Q: What surface does this minibinder cover on its target, a DUF7793 domain-containing protein?

The target is: MELREIVTRTERIWIADGIVHCVVLPTATHTLDDAHENSRAVDELAEGRKLPMLLDTRASRGLDRDARLYYVRPEAADRVSALAMLIDSQVGRMFGSFYTNVHRPPFPLRLFNSEGDALVWLKEQVV

The starting binder is: STDEEFVKLVKEVVKLKRENPDLPVGELMEYVKKNAPSKEVAENVLRLLRPIQEEFGDNPDWLKYFD

Predicted starting complex, target first:
Amino acid sequence: MELREIVTRTERIWIADGIVHCVVLPTATHTLDDAHENSRAVDELAEGRKLPMLLDTRASRGLDRDARLYYVRPEAADRVSALAMLIDSQVGRMFGSFYTNVHRPPFPLRLFNSEGDALVWLKEQVV
Amino acid sequence: STDEEFVKLVKEVVKLKRENPDLPVGELMEYVKKNAPSKEVAENVLRLLRPIQEEFGDNPDWLKYFD
């Protein structure tokens, strides 16, 4: 049971049942500095583990380009085993599809409109 | 619904760029501001177009992701 939560400027982050949960906050901006802050928070909580991630983007208002590139750099595969992106709209679906097709993350990434389905898939990705 | 309006406007933007491959993405953004049914729909389409412009400039290659 993980009871620790870290709240950054742009995300709420915790671990439950071996899954990193990230909820993106509806901030006007999400910069490279925010990406660094979020990655440090995940590293602190994960304590060196490579874990699956549930990323709830439903409130997201977007990312700066350098933040987008930071999250998909090869080193991200050292901390993320798979990423389930939770969306609830065609806006989120189209952005998530663009992100996946154009930036090509170094880990499996899939879009979901159901948290339950996302969690099932993430548990199947444990290796 | 807002989601349906978003999809409709994206389809219009894609059609415009397909018919006019040299049209700058900045002009697509102006089209969106003038033609969206609401400020929310405009902002949603602009949030999609900004990363497209950043990665492709005015090159129409991104259209393949909107089939």

A: It covers a mostly helical patch, with hydrophobic V91, M94, F98 and V102 flanked by S89 and Q90 and by positively charged R61, R65 and R68. All structures and outcomes here are computed predictions, not measurements. Each trial alters the best binder so far, called the template.

Q: Trial 1 changes E to K at position 12, N to Q at position 44 and E to D at position 55. What happens?

A: It scores below the template. Position 12 has no steady contact, and Q44 still meets target V91. The shorter D55 keeps its salt bridges to target R65 and R68 but stops packing against V102 and H103, a plausible cost.

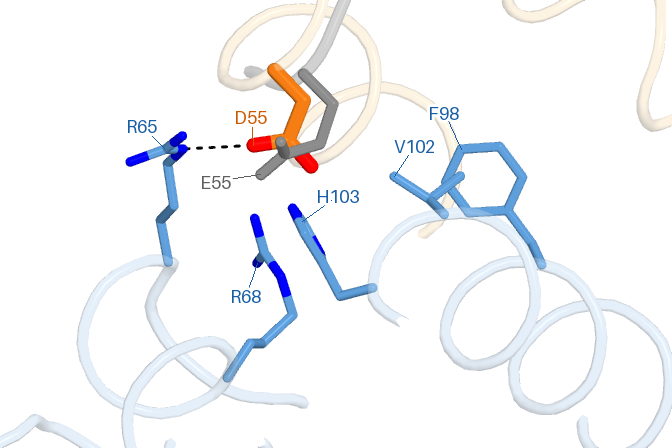
E to D at position 55 (old side chain gray, new orange), with target R65, R68 and V102 in blue. Dashes in these pictures mark polar contacts in a single prediction; the text goes by what most predictions agree on, which may be fewer bonds.

Q: And E to Q at position 54 with F to W at position 56?

A: The pair is far inferior by the score, with no reliable placement on the target. Glutamine lacks the charge that pairs with target R68, and tryptophan may crowd F98 and V102.

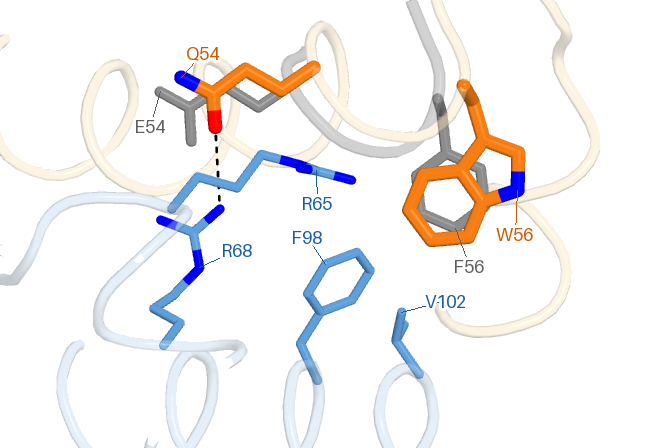
E to Q at position 54 and F to W at position 56, near target R68 and F98.

Q: What about D to L at position 3, I to V at position 52 and E to Q at position 55?

A: They are predicted to be very damaging, and the binding arrangement is uncertain. Possible losses include the hydrogen bond to target Q90, packing against F98 and two salt bridges, respectively.

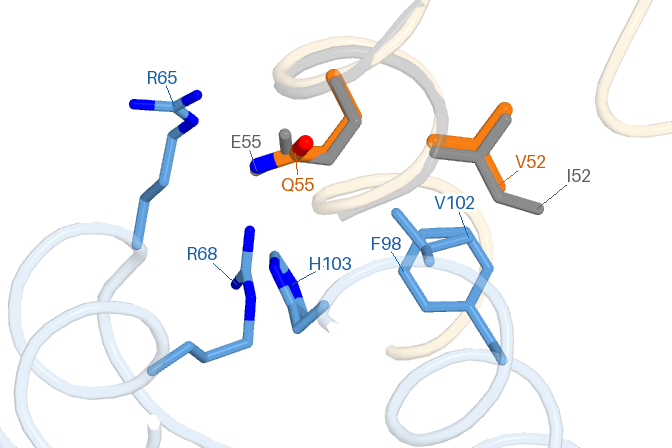
E to Q at position 55 and I to V at position 52, overlaid on the template's pose beside target R65 and F98.

Q: How do V to R at position 10 and Y to I at position 65 fare?

A: They score far below the template, without a dependable pose. Arginine puts charge where valine touches hydrophobic target M94, while isoleucine may not reach N101 and V102 as tyrosine does.

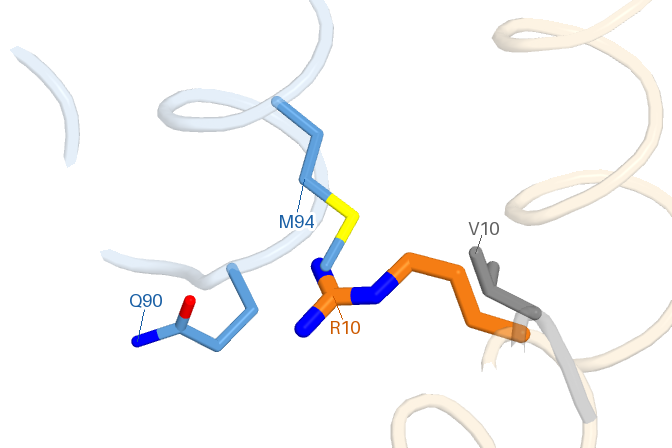
V to R at position 10, overlaid on the template's pose near target Q90 and M94.

Q: Trial 5 makes F to E at position 6 and V to L at position 7. The result?

A: It is superior by the score and becomes the template. E6 gives up phenylalanine's packing on target Q90, V91 and M94, and L7 keeps only Q90. Elsewhere, binder L48 and P51 gain target F95, and binder F66 gains target M94. That repacking may help; the local losses do not explain the gain.

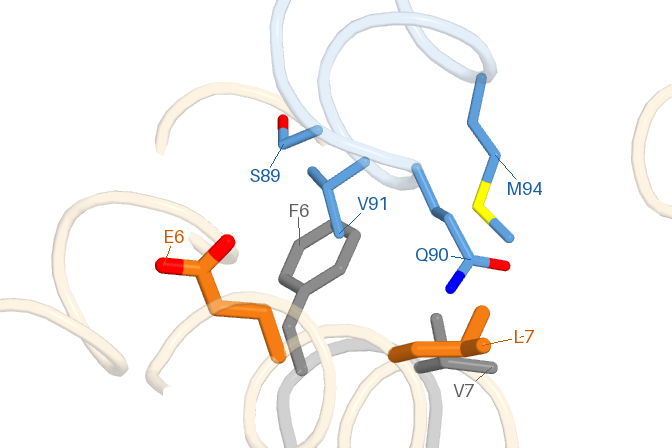
F to E at position 6 and V to L at position 7, near target Q90, V91 and M94.

Q: What of D to E at position 3, V to A at position 10 and Y to M at position 65?

A: This scores far below the new template and cannot be placed confidently. The substitutions may disturb the respective contacts with target Q90, M94 and V102.

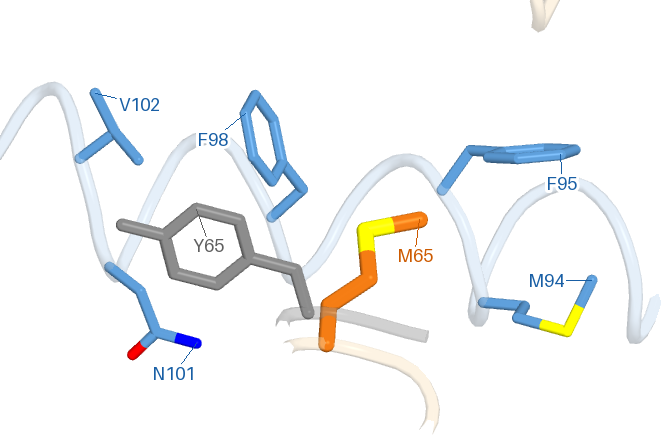
Y to M at position 65, near target N101 and V102.

Q: And P to N at position 51 with F to L at position 56?

A: The variant is inferior by the score. N51 gains a hydrogen bond to target R68, but L56 keeps only target F98, losing V102. The lost packing may outweigh the new bond.

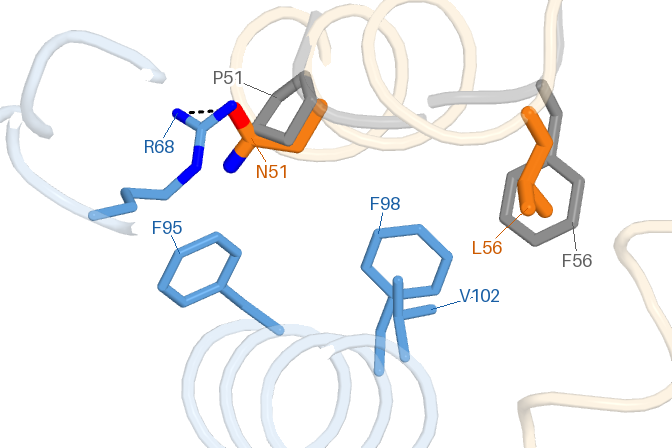
P to N at position 51 and F to L at position 56, near target R68, F98 and V102.

Q: How about L to V at position 7 and N to S at position 59?

A: They are predicted to be tolerated, scoring about level, so the template stays. V7 regains target M94, and position 59, in a loop, makes no lasting contact either way.

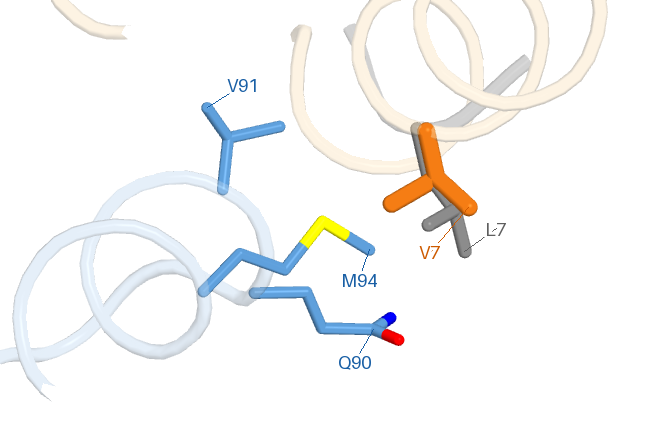
L to V at position 7, near target Q90 and M94.

Q: Trial 9 combines E to Q at position 54, E to V at position 55 and F to L at position 56. What follows?

A: It scores far below the template, its pose unresolved. Removing both negative charges facing target R65 and R68 probably hurts, and leucine may again miss V102.

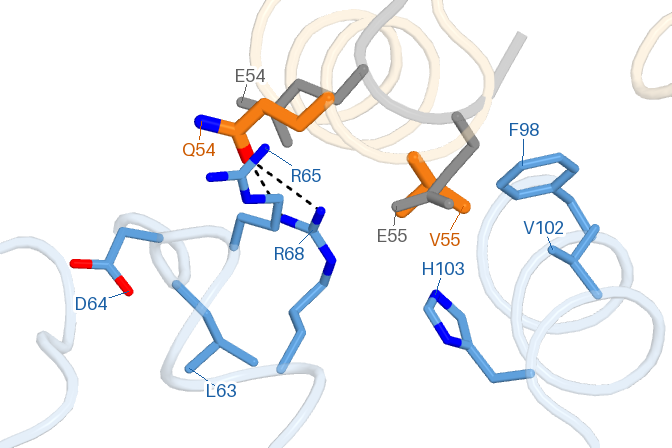
E to V at position 55 and E to Q at position 54, near target R65 and R68.

Q: What about D to N at position 3 and P to E at position 51?

A: The pair is predicted to be very damaging, and no trustworthy complex emerges. Glutamate could pair with target R68, but its charge may suit hydrophobic F95 poorly. Asparagine could also alter the hydrogen bond to target Q90.

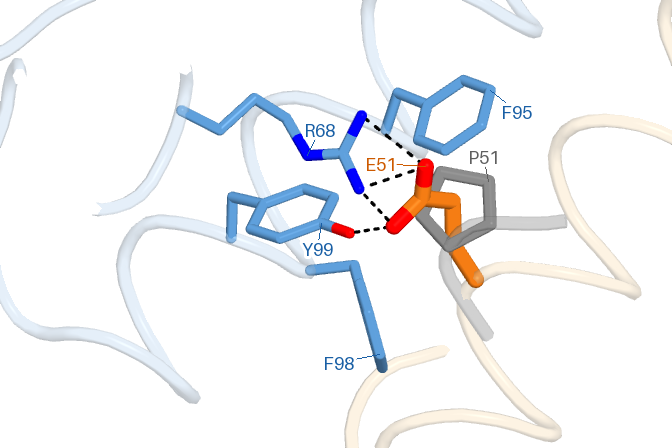
P to E at position 51, near target R68 and F95.

Q: And L to V at position 7, R to E at position 50 and P to V at position 51?

A: That is far inferior by the score. V7 adds target M94 and V51 adds target F98, while binder F66 loses M94. Position 50 has no steady contact before or after. These contacts do not explain so large a drop.

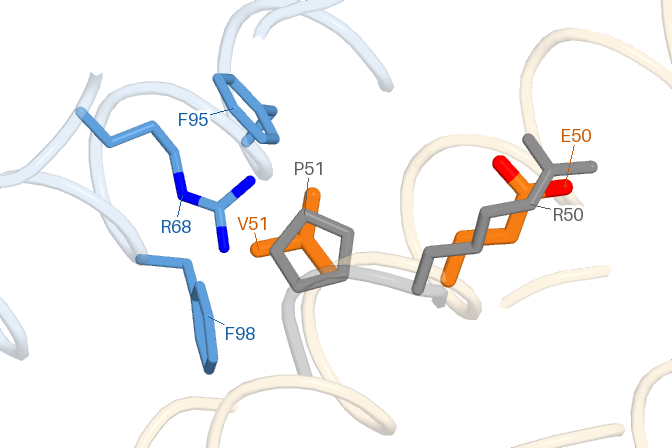
P to V at position 51 and R to E at position 50, with target R68, F95 and F98.

Q: What comes of L to Y at position 7, F to I at position 56 and Y to H at position 65?

A: They score far below the template, with no convincing pose. Smaller residues at 56 and 65 may loosen packing around target V102, and tyrosine may crowd Q90.

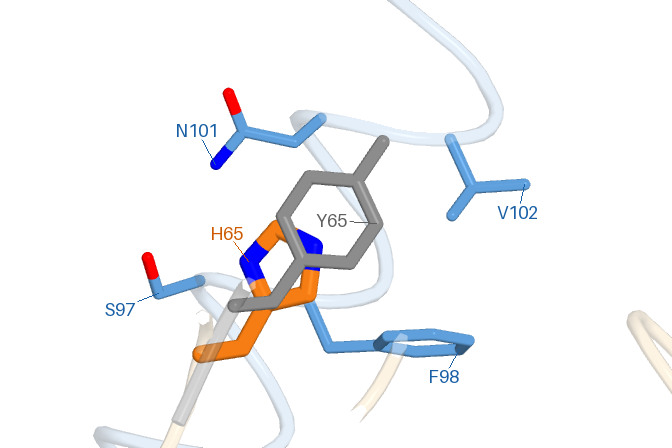
Y to H at position 65, near target N101 and V102.

Q: Trial 13 has R to T at position 47, P to Y at position 51 and F to G at position 56. How does it do?

A: It is predicted to be very damaging. Y51 adds a hydrogen bond to the backbone of target L63, but T47 only grazes target R61 and G62. Glycine forfeits phenylalanine's packing on target F98 and V102, probably a serious loss.

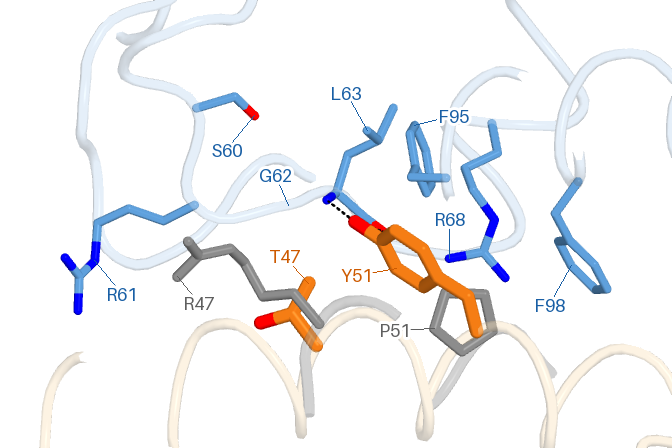
P to Y at position 51 and R to T at position 47, near target R61, G62 and L63.

Q: And R to E at position 47 with E to K at position 55?

A: By the score this is far inferior, and its placement is uncertain. Lysine likely repels target R65 and R68, which glutamate attracts. Position 47 may also lose its packing on target R61 and G62.

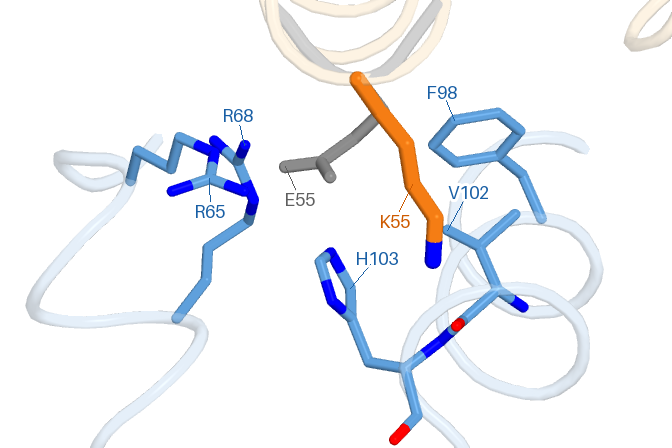
E to K at position 55, overlaid on the template's pose beside target R65 and R68.

Q: What about R to S at position 47 and F to V at position 56?

A: They score far below the template and yield no reliable pose. Both side chains shrink, plausibly withdrawing from target R61 and G62 and from F98 and V102.

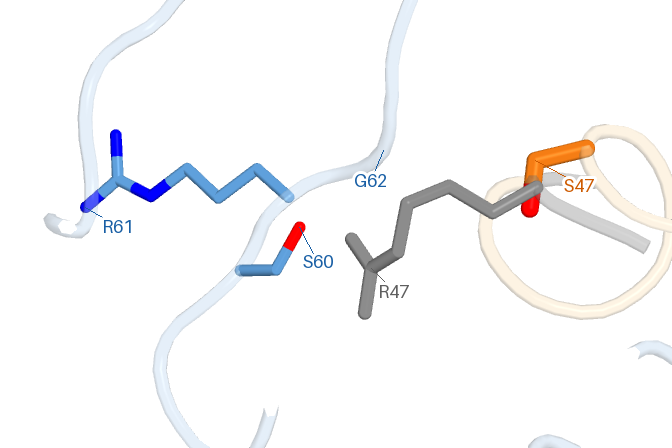
R to S at position 47, near target R61 and G62.

Q: How do E to F at position 6, L to V at position 7 and L to M at position 23 fare?

A: They score below the template. F6 and V7 recover their starting contacts, but binder P51 loses target F95 and binder F66 loses target M94. Position 23 stays off the interface. This roughly reverses trial 5.

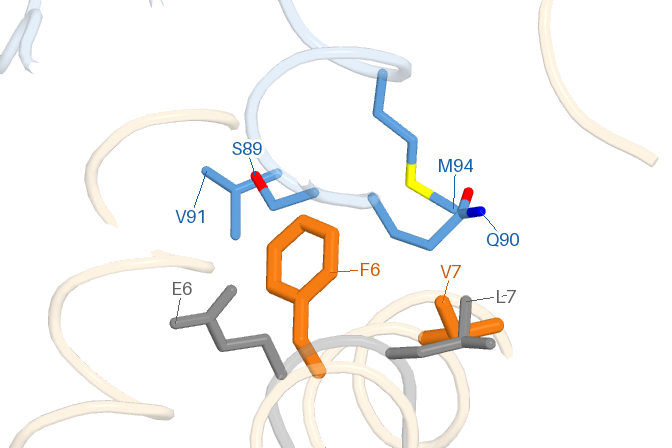
E to F at position 6 and L to V at position 7, near target Q90, V91 and M94.

Q: And E to F at position 6, R to N at position 47 and E to D at position 55?

A: The set is predicted to be very damaging. F6 packs against target V91 and M94, but N47 leaves target R61 and G62. D55 again keeps its salt bridges while losing target V102, suggesting that length matters alongside charge.

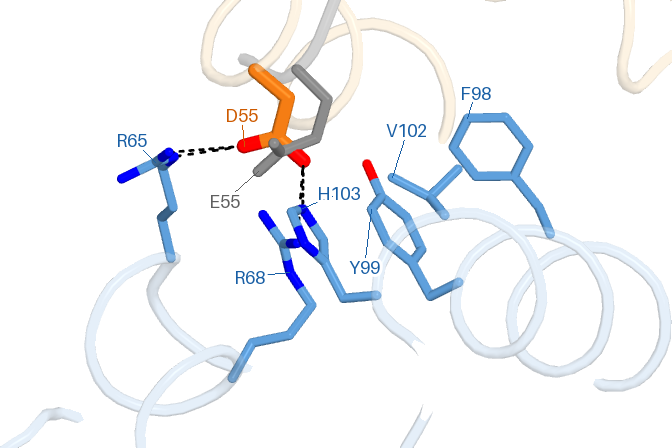
E to D at position 55, near target R65, R68 and H103.

Q: What about E to F at position 6, N to L at position 44 and P to A at position 51?

A: This scores far above the template and replaces it. F6 and L44 both pack against target V91, which their predecessors only brush, and F6 also reaches target M94. A51 trades target R68 and F95 for Y99, while binder D3 and E55 gain hydrogen bonds to the target's V91 backbone and H103, respectively. Better hydrophobic cover may explain it, but no substitution is isolated.

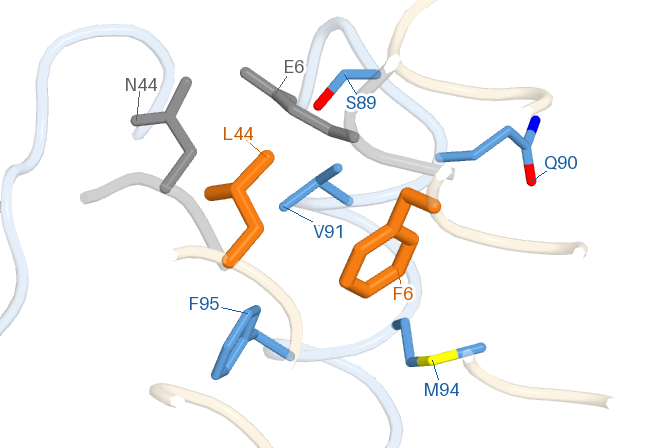
E to F at position 6 and N to L at position 44, near target V91 and M94.

Q: And F to R at position 6 with L to S at position 7?

A: The pair is far inferior by the score and lacks a credible pose. Polar replacements probably undo the packing on target Q90, V91 and M94.

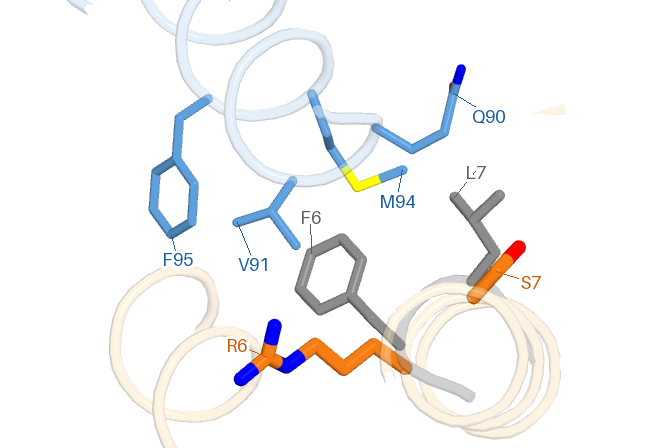
F to R at position 6 and L to S at position 7, overlaid on the template's pose near target Q90, V91 and M94.

Q: Which design is best overall?

A: That of trial 18, which scores far above the start and has a confidently predicted interface. It carries V to L at position 7, N to L at position 44 and P to A at position 51.

Its sequence is: STDEEFLKLVKEVVKLKRENPDLPVGELMEYVKKNAPSKEVAELVLRLLRAIQEEFGDNPDWLKYFD

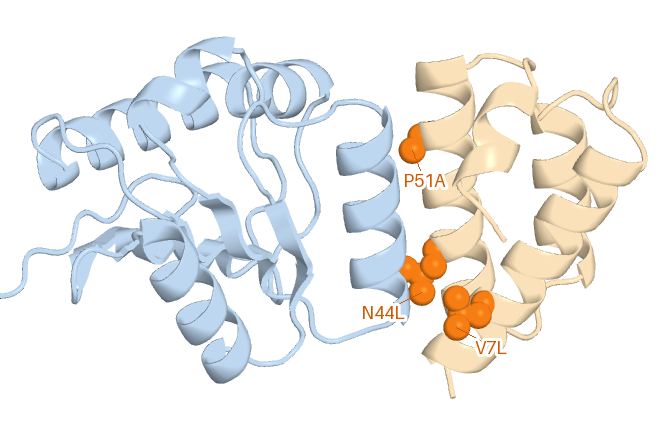
The final complex, with the target pale blue, the binder pale orange and side chains differing from the start as orange spheres.

Q: What does this target want from a binder?

A: The predictions favor hydrophobic cover: binder F6, V10, L44 and L48 over target V91, M94 and F95, and binder I52, F56, Y65 and F66 over target F98 and V102. At the edges, they favor binder D3 bonding to the target backbone, and glutamates at 54 and 55 facing the target's arginines. Small alanine appears to suit position 51, while the preference at position 6 seems to depend on its neighbors.

They disfavor variants that shorten, neutralize or reverse the charge of binder E55, replace F56 or Y65, or put arginine against target M94. Because the substitutions come in groups, each single-position lesson remains an inference.